# Side-chain replacements in a minibinder against magnesium chelatase ChlI

The target was subunit ChlI of magnesium chelatase from candidate phyla bacteria, possibly a single domain of it.

Target sequence: MPAKIFSAAINGLWARPVEVEVDLSPGLHSFNIVGLPDKAVEESKERVSAAIKNSGATPPGRKNKRLTVNLAPADLKKQGPAYDLPIALGYLLASGQTNFDANGKIFVGELALDGSLRPVKGVIAIGLMAKENGFKTVIVPKINTADGSHRRGELKPTFTAP

Starting binder sequence: MDDELFERARELLYDAFGIEIVDEHDDYYVLDVKDLPEIDDLEERLSRNGSSLLSLAKAKPDDPDDIDAILDIVIDYYDEVRAR

The two are predicted to dock like this:
Amino acid sequence: MPAKIFSAAINGLWARPVEVEVDLSPGLHSFNIVGLPDKAVEESKERVSAAIKNSGATPPGRKNKRLTVNLAPADLKKQGPAYDLPIALGYLLASGQTNFDANGKIFVGELALDGSLRPVKGVIAIGLMAKENGFKTVIVPKINTADGSHRRGELKPTFTAP
Amino acid sequence: MDDELFERARELLYDAFGIEIVDEHDDYYVLDVKDLPEIDDLEERLSRNGSSLLSLAKAKPDDPDDIDAILDIVIDYYDEVRAR
């Protein structure tokens, strides 16, 4: 069954919900992103794969699995690197490497190659959208994190969302 | 860490935007947005809190610290409103 993680498309003071669907099925390895990704979103494949590996989890490409990521709705252009986090979480859920309740939560964040989160802009716009659409909470990356060595391998254990 | 500055930022985040930090992890905050006002009210609250926003922006260190994410939320919104 596909994993579903909600994220946001941000435009100034506005945001719209984006549903990130992640499907992992048998077959030759591939990692495909569909749903009008821009170049920065296409580059998420590389960042997500490296971040997962360096966080101590099994990245895409270590098994004969076809990974498909859909960013819905299809007619909304998705820009920027903030979809890294929901894509990574969706993959970890779909591959059975984590288990948490994503309902009512909005996830945004750029992943560094070492698995640490990088900050995002537009949090107020995301919050307005989240409230209007019945989401309860928004996950917001910190800017100043402790020593990066403490963050290696932390992607899995640090993802608790109420 | 400067607990006084952190608490000022948390208070401003709630007073101006109705956003409450309900959990904190090594890499991220969990924000509750149930008290976020309507967009029209947000612009009014920003106007009322302008001097507090400016004061926090001047207190923000050049180097990142534990409160930078909170301050960036507030400053980012202020910059977007002003940028037009």
């Amino acid at each position: 069954m596909p994993a579903k993680i909600f994220s946001a498309a941000i435009n100034g003071l506005w945001a719209r919900p984006v549903e990130v669907e992640v499907d992992l099925s048998p077959g030759l390895h591939s990692f495909n992103i569909v749903g009008l990704p821009d170049k920065a979103v296409e580059e998420s494949k590389e960042r997500v794969s490296a971040a997962i590996k360096n966080s101590g989890a099994t990245p895409p490409g270590r098994k004969n699995k076809r990974l498909t990521v859909n960013l819905a709705p299809a007619d909304l252009k998705k820009q920027g690197p903030a979809y890294d986090l929901p894509i990574a979480l969706g993959y970890l859920l779909a591959s059975g490497q984590t288990n948490f309740d994503a309902n009512g939560k909005i996830f945004v964040g750029e992943l560094a190659l070492d698995g640490s989160l990088r900050p995002v802009k537009g949090v107020i716009a995301i919050g307005l959208m989240a409230k209007e659409n019945g989401f309860k909470t928004v996950i917001v990356p910190k800017i100043n994190t402790a020593d990066g060595s403490h963050r290696r391998g932390e992607l899995k254990p640090t993802f608790t969302a109420p | 860490m400067d607990d006084e500055l952190f608490e000022r930022a948390r208070e401003l985040l709630y007073d101006a935007f109705g956003i409450e930090i309900v959990d904190e992890h090594d890499d991220y905050y969990v924000l509750d947005v149930k008290d976020l006002p309507e967009i029209d009210d947000l612009e009014e609250r920003l106007s009322r809190n302008g001097s507090s926003l400016l004061s926090l922006a001047k207190a923000k260190p050049d180097d990142p610290d534990d409160i930078d994410a909170i301050l960036d939320i507030v400053i980012d919104y202020y910059d977007e409103v002003r940028a037009r």

All structures and outcomes below are computed predictions, and none was confirmed by experiment.

## 1. Y29L

Binder Tyr29, in strand 2, formed a backbone hydrogen bond with target Val140 and rested against target Lys142. The variant ranked lower than the starting design, which remained the current lead. It could not be placed reliably on the target. Leucine can make the same backbone bond, so the aromatic ring may have mattered as a surface for the lysine chain.

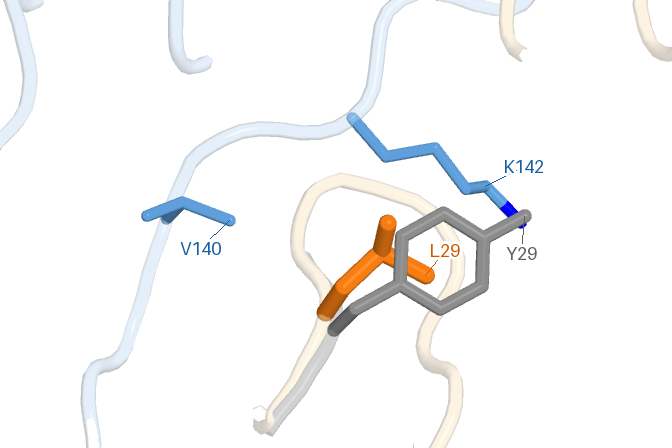
Y29L near target Val140 and Lys142, with the old side chain in gray, the new one in orange and target residues in blue. Dashes in these pictures mark polar contacts in a single prediction; some don't hold up in repeat predictions, and the text doesn't count them.

## 2. L36M and E80A

Binder Leu36, in a loop, contacted target Gly127 and Leu128 and made a backbone hydrogen bond to Lys131, while Glu80 in helix 3 lay against target Leu13. This variant was predicted to bind better and became the current lead. Met36 preserved the leucine's contacts and Ala80 only grazed Leu13, while binder Val33 gained target Lys131 and binder Arg84 reached Leu13. Either a more flexible side chain at 36 or the removal of a charge beside a hydrophobic residue could have helped.

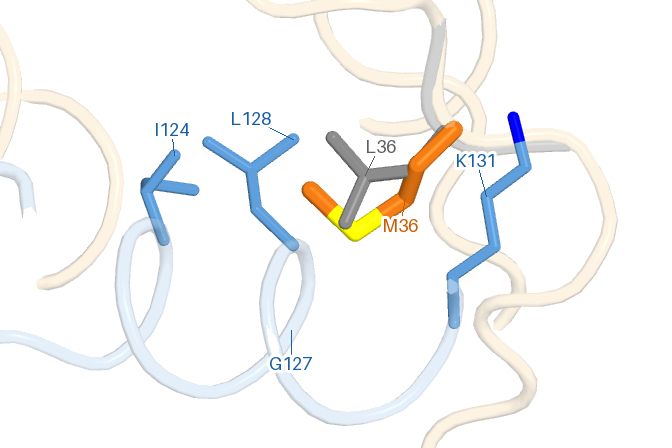
L36M with target Ile124, Gly127, Leu128 and Lys131.

## 3. N49A and I67V

Neither binder Asn49 in helix 2 nor Ile67 in helix 3 touched the target consistently. The pair scored below the current lead and was dropped. The new residues also lacked steady target contacts, so the interface offered no explanation.

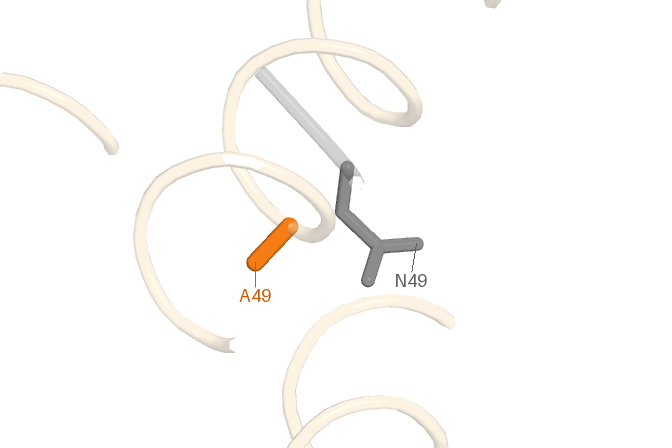
N49A, with the earlier binder superimposed on the new pose and no target residue near enough to draw.

## 4. D72I and A80H

In binder helix 3, Asp72 lay against target Ile143 and Ala80 grazed target Leu13. The variant ranked far lower, yielded no dependable binding position and was discarded. Isoleucine's branching may have strained the helix, or histidine may have been too bulky and polar beside Leu13.

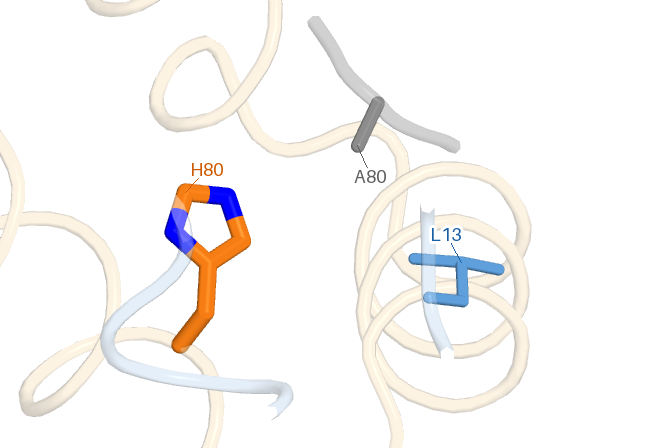
A80H near target Leu13, with the variant superimposed on the earlier design's pose.

## 5. K34E and D68A

Binder Lys34, in a loop, brushed target Lys131, and Asp68 in helix 3 brushed target Ile143. These replacements were predicted to be damaging and were not kept. Glu34 lay against target Lys136, Ala68 stayed marginally in touch with Ile143, and binder Val33 gained target Val138. An acid near a lysine would ordinarily be favorable, so the contacts did not account for the decline.

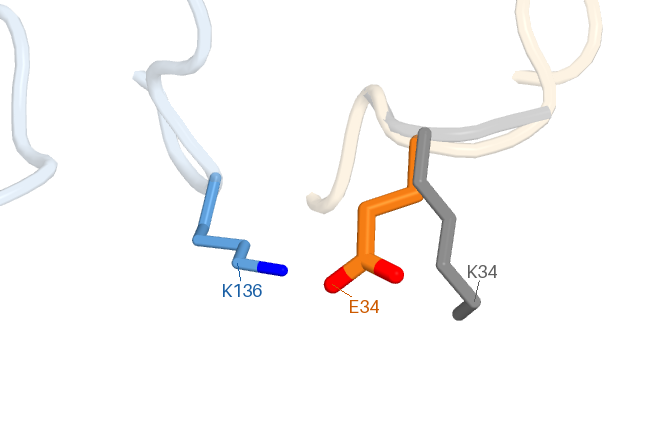
K34E with target Lys136.

## 6. P37I and D72P

Binder loop residue Pro37 lightly touched target Leu128 and Lys131, and Asp72 contacted target Ile143. The current lead stayed in place, as the variant scored below it. Ile37 only grazed Leu128, while Pro72 still met Ile143. Among other shifts, binder Val33 lost target Gly127 and Lys131. Removing proline may have loosened the loop, and introducing it into helix 3 may have disturbed the helical hydrogen bonds.

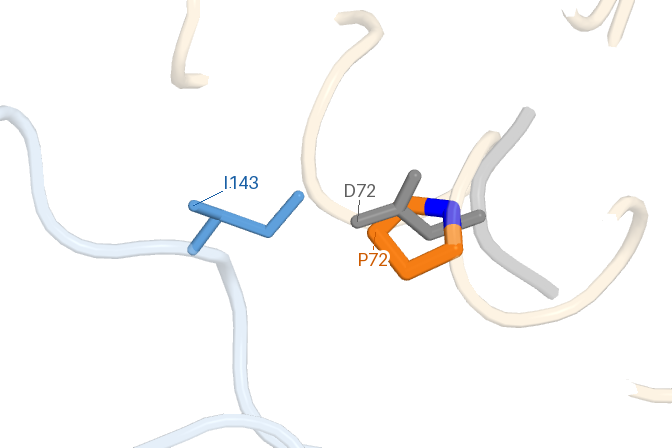
D72P with target Ile143.

## 7. E24R and L31N

Binder Glu24, in strand 1, formed a salt bridge with target Lys142. Leu31, in strand 2, paired its backbone with target Val138 and leaned on Val140. The variant was predicted to bind far worse and was rejected, with no credible complex emerging. Arginine would turn the attraction to Lys142 into repulsion, and asparagine would put a polar group against valine. Either could have been responsible.

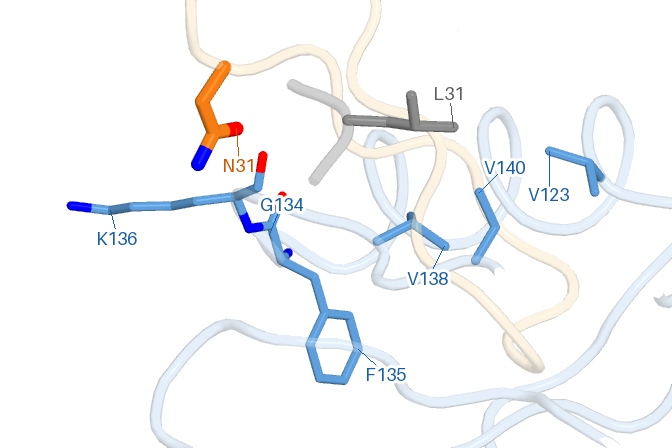
L31N near target Val123, Val138 and Val140, with the variant superimposed on the earlier design's pose.

## 8. D72A and Y77I

Binder Asp72 contacted target Ile143, while Tyr77, further along helix 3, spanned target Leu13 and Ile124. The combination ranked lower and was set aside. Ala72 still met Ile143, but Ile77 reached only Ile124, and a salt bridge between binder Asp66 and target Lys142 disappeared. The shorter side chain at 77 may have left part of the hydrophobic surface uncovered.

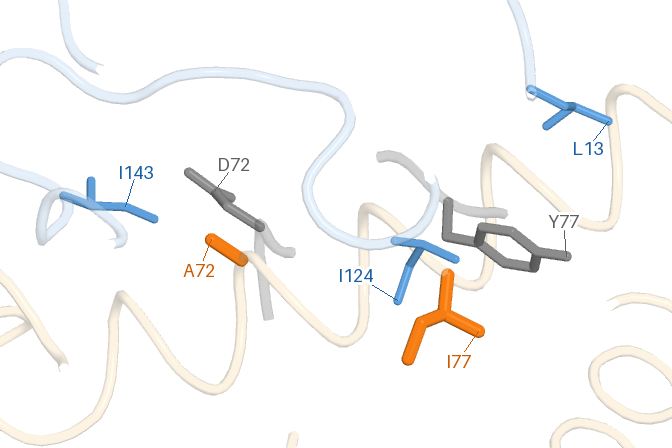
Y77I and D72A with target Leu13, Ile124 and Ile143.

## 9. A69T and D72S

Binder Ala69 and Asp72, a turn apart in helix 3, both rested on target Ile143. The variant scored far above the current lead and took its place. Thr69 contacted target Lys142 and formed a hydrogen bond to the Ile143 backbone, while Ser72 only skimmed Ile143. The gain came despite the loss of the salt bridge from binder Asp66 to Lys142. The new hydrogen bond was a plausible cause, although removing a charge beside Ile143 may also have contributed.

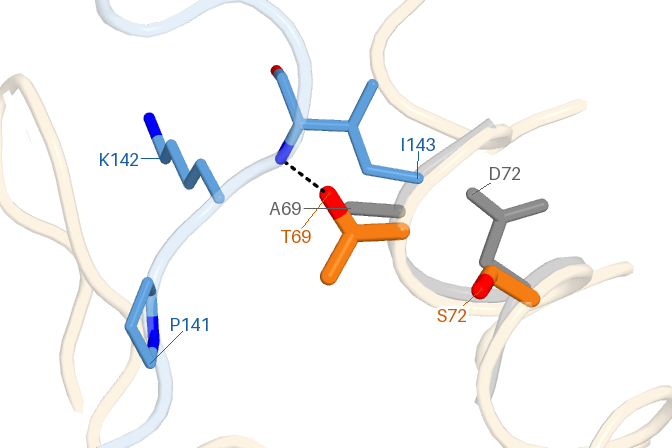
A69T and D72S with target Pro141, Lys142 and Ile143.

## 10. D76Y

Binder Asp76, in helix 3, made marginal contact with target Val120 and Lys121. Tyrosine here was predicted to be damaging, and the aspartate was retained. The ring lay against Lys121 and Gly122, but this fuller contact brought no benefit. A small acidic group may suit this lysine-bearing loop better than a bulky neutral one.

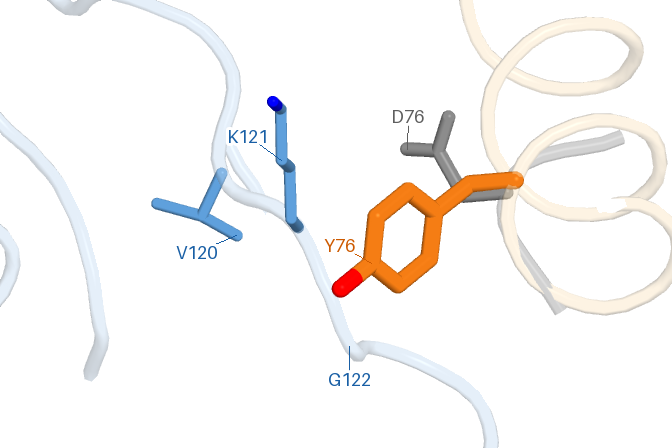
D76Y with target Val120, Lys121 and Gly122.

## 11. Y28W and I73L

Binder Tyr28, in strand 2, contacted target Leu117, Ile139 and Pro162, and Ile73 in helix 3 covered target Val123 and Ile124. The variant ranked below the current lead and went no further. Trp28 kept the tyrosine's partners and added Pro157 and Thr158, whereas Leu73 held Val123 but lost Ile124. That loss may have outweighed the broader contact, or the larger ring may itself have fitted less well.

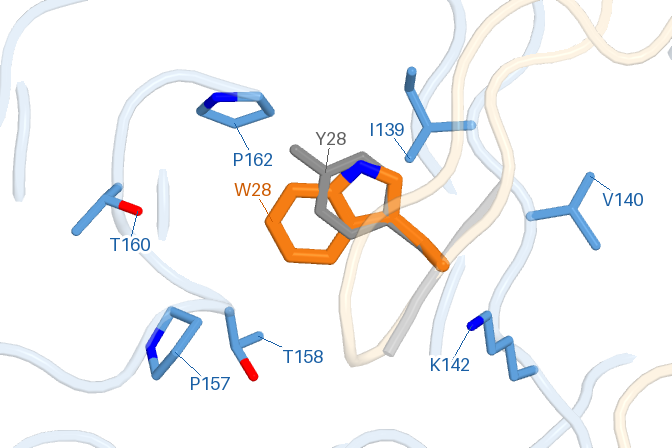
Y28W with target residues including Ile139, Pro157, Thr158 and Pro162.

## 12. F17L and A80L

Binder Phe17, in helix 1, rested on target Ile124, and Ala80 grazed target Leu13. Predicted binding was worse, so neither replacement was kept. Leu17 still contacted Ile124, and Leu80 met Leu13 more fully, but binder Val81 lost its contact with that residue. The larger side chain at 80 may have displaced its neighbor.

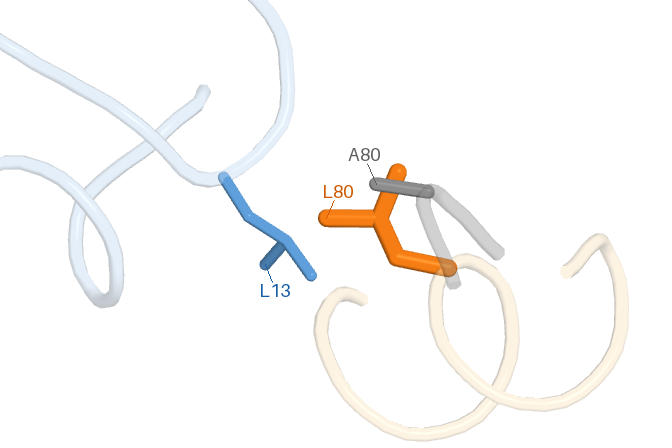
A80L with target Leu13.

## 13. I19A and D27R

Binder loop residue Ile19 brushed target Ile124. Asp27, in the turn before strand 2, contacted target Leu117, hydrogen-bonded to Thr158 and paired its backbone with Lys142. The variant scored far below the current lead and was discarded.

The binder shifted on the target. Ala19 made no steady contact, and Arg27 kept the backbone bond but lay against target Arg152, losing Leu117 and Thr158. Binder Tyr28 also lost Leu117, and Thr69 lost its hydrogen bond to target Ile143. A positive charge in these basic surroundings, or a cavity left by Ile19, could have driven the shift.

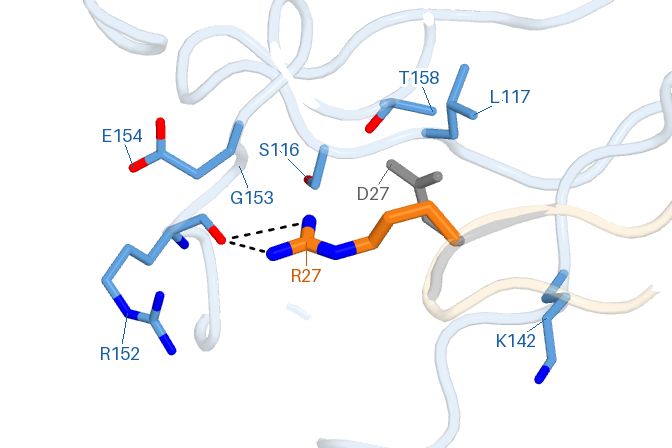
D27R with target residues including Leu117, Lys142, Arg152 and Thr158.

## 14. F17L and D26L

Binder Phe17 contacted target Ile124, and Asp26, in the turn between the strands, formed a salt bridge with target Arg151. The pair was predicted to be tolerated, ranking about level with the current lead, which was retained. Leu17 kept Ile124. Leu26 gave up the salt bridge but made backbone hydrogen bonds with target Lys142 and Lys156, and binder Glu24 gained a salt bridge with target Arg152. These gains may have offset the losses. The result also pointed tentatively to A80L as the liability in variant 12.

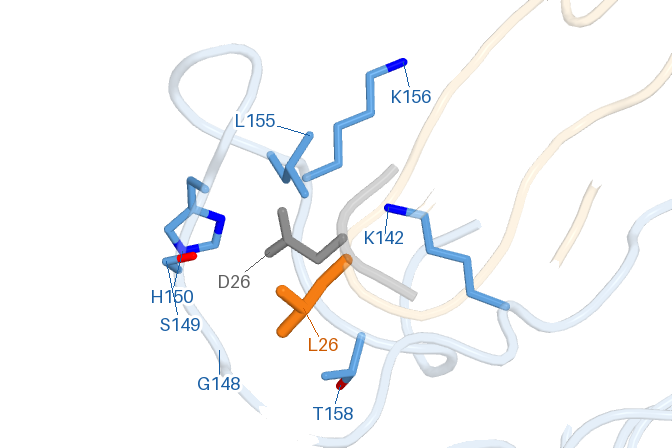
D26L with target residues including Lys142, Leu155 and Lys156.

## 15. L31K and S72G

Binder Leu31 paired with the backbone of target Val138 and contacted Val140, while Ser72 skimmed target Ile143. This variant ranked far lower and was rejected. Its position on the target was uncertain. As in variant 7, a polar residue at 31 accompanied a large decline, suggesting a need for a hydrophobic side chain there. Glycine could also have destabilized helix 3.

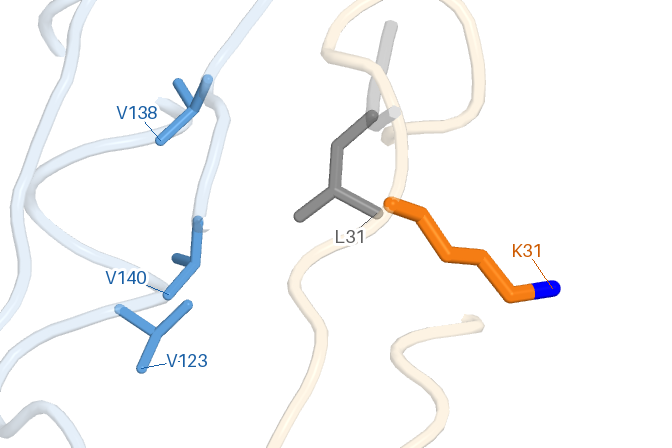
L31K with target Val123, Val138 and Val140.

## 16. I19K and D26E

Binder Ile19 lightly touched target Ile124, and Asp26 formed a salt bridge with target Arg151. The replacements were predicted to be severely damaging and were dropped, and no reliable binding arrangement was found. Glutamate preserved the charge at a position that had accepted leucine, making I19K the likelier cause. Together with variant 13, this suggested that Ile19 supported the binder's hydrophobic face despite its slight target contact.

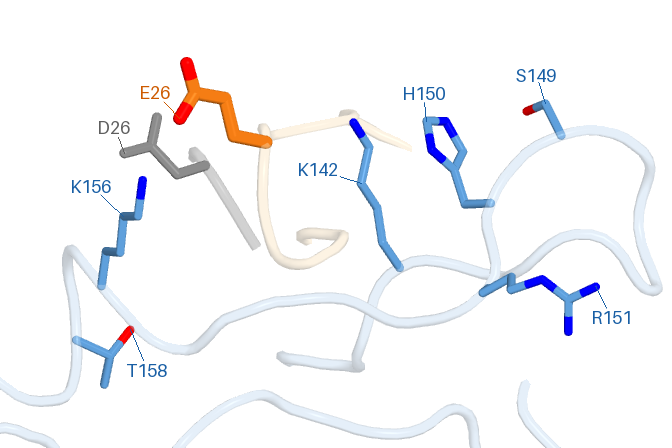
D26E with target residues including Lys142, Arg151 and Lys156.

## 17. Y28P

Binder Tyr28 lay against target Leu117, Ile139 and Pro162. With proline in its place, the variant scored far below the current lead, which stood. The complex could not be modelled with confidence. Proline removes the aromatic surface and fits poorly within a strand, so it probably disrupted both these contacts and the adjacent backbone pairing.

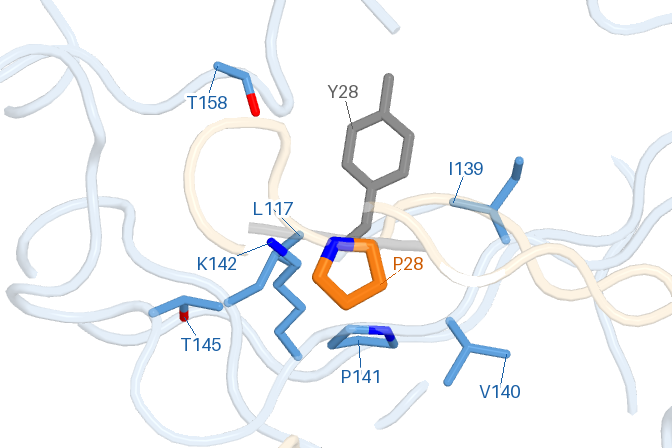
Y28P near target Leu117, Ile139 and Val140, with the variant superimposed on the earlier design's pose.

## 18. D65S

Binder Asp65, in the loop before helix 3, grazed target Asn144. Serine was predicted to be advantageous and was carried forward. Ser65 had no steady target contact, but binder Asp68 now rested against Asn144 and hydrogen-bonded to it. The benefit was probably indirect, with the loss of a charge letting this acidic stretch settle against the target.

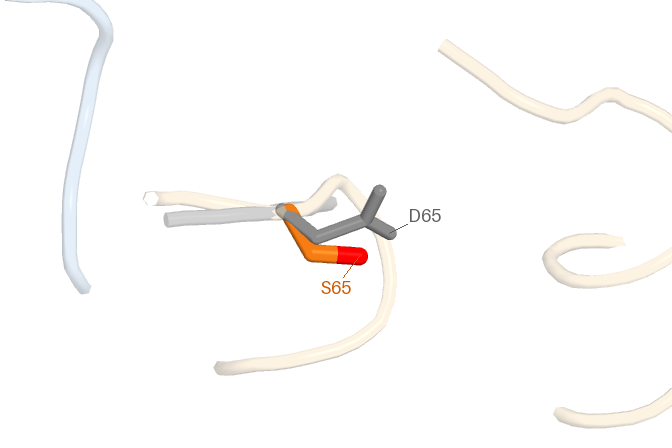
D65S, with no target residue near enough to draw.

## Final design

Variant 18 was the best design overall and ranked far higher than the start, with a confidently predicted interface. It carried L36M, D65S, A69T, D72S and E80A.

Final binder sequence: MDDELFERARELLYDAFGIEIVDEHDDYYVLDVKDMPEIDDLEERLSRNGSSLLSLAKAKPDDPSDIDTILSIVIDYYDAVRAR

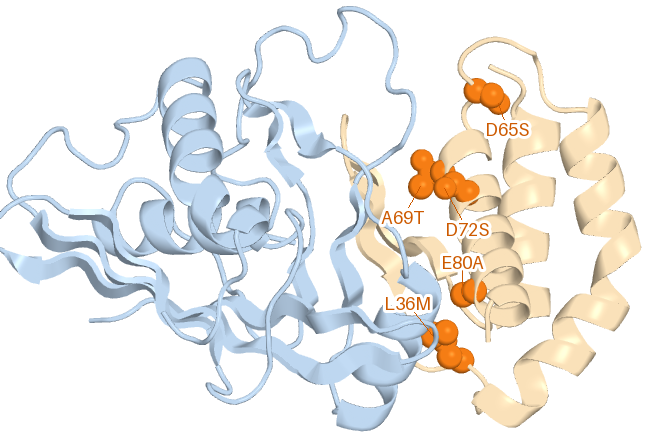
The final complex, with the target in pale blue, the binder in pale orange and side chains that differ from the start as orange spheres.

## What the predictions favor

The predictions favor a binder strand that pairs with the target backbone at Val138, Val140 and Lys142, through binder positions 31, 29 and 27. The preferred side chains are tyrosine at 28 against target Leu117 and Ile139, tyrosine at 29 against Lys142, and a hydrophobic residue at 31. Binder Glu24 and Asp27 suit the basic surroundings of Lys142.

The target's hydrophobic surface at Val123, Ile124, Gly127, Leu128 and Leu13 is best covered by nonpolar or aromatic groups, supplied by binder Phe17, Met36, Ile73, Tyr77 and Val81. Isoleucine is favored at 19 and a small residue at 80. Near target Ile143 and Asn144, small neutral polar side chains do best: Thr69, which bonds to the target backbone, along with Ser72 and Ser65. Binder Asp68 and Asp76 add hydrogen bonds to target Asn144 and the Gly122 backbone.

The predictions argue against proline in the pairing strand or helix 3, polar residues at 19 or 31, positive charges at 24 or 27, and added bulk at 76 or 80. Only the preferences at 28, 29, 65 and 76 rest on single replacements, so those inferred from paired changes or contacts alone are less certain.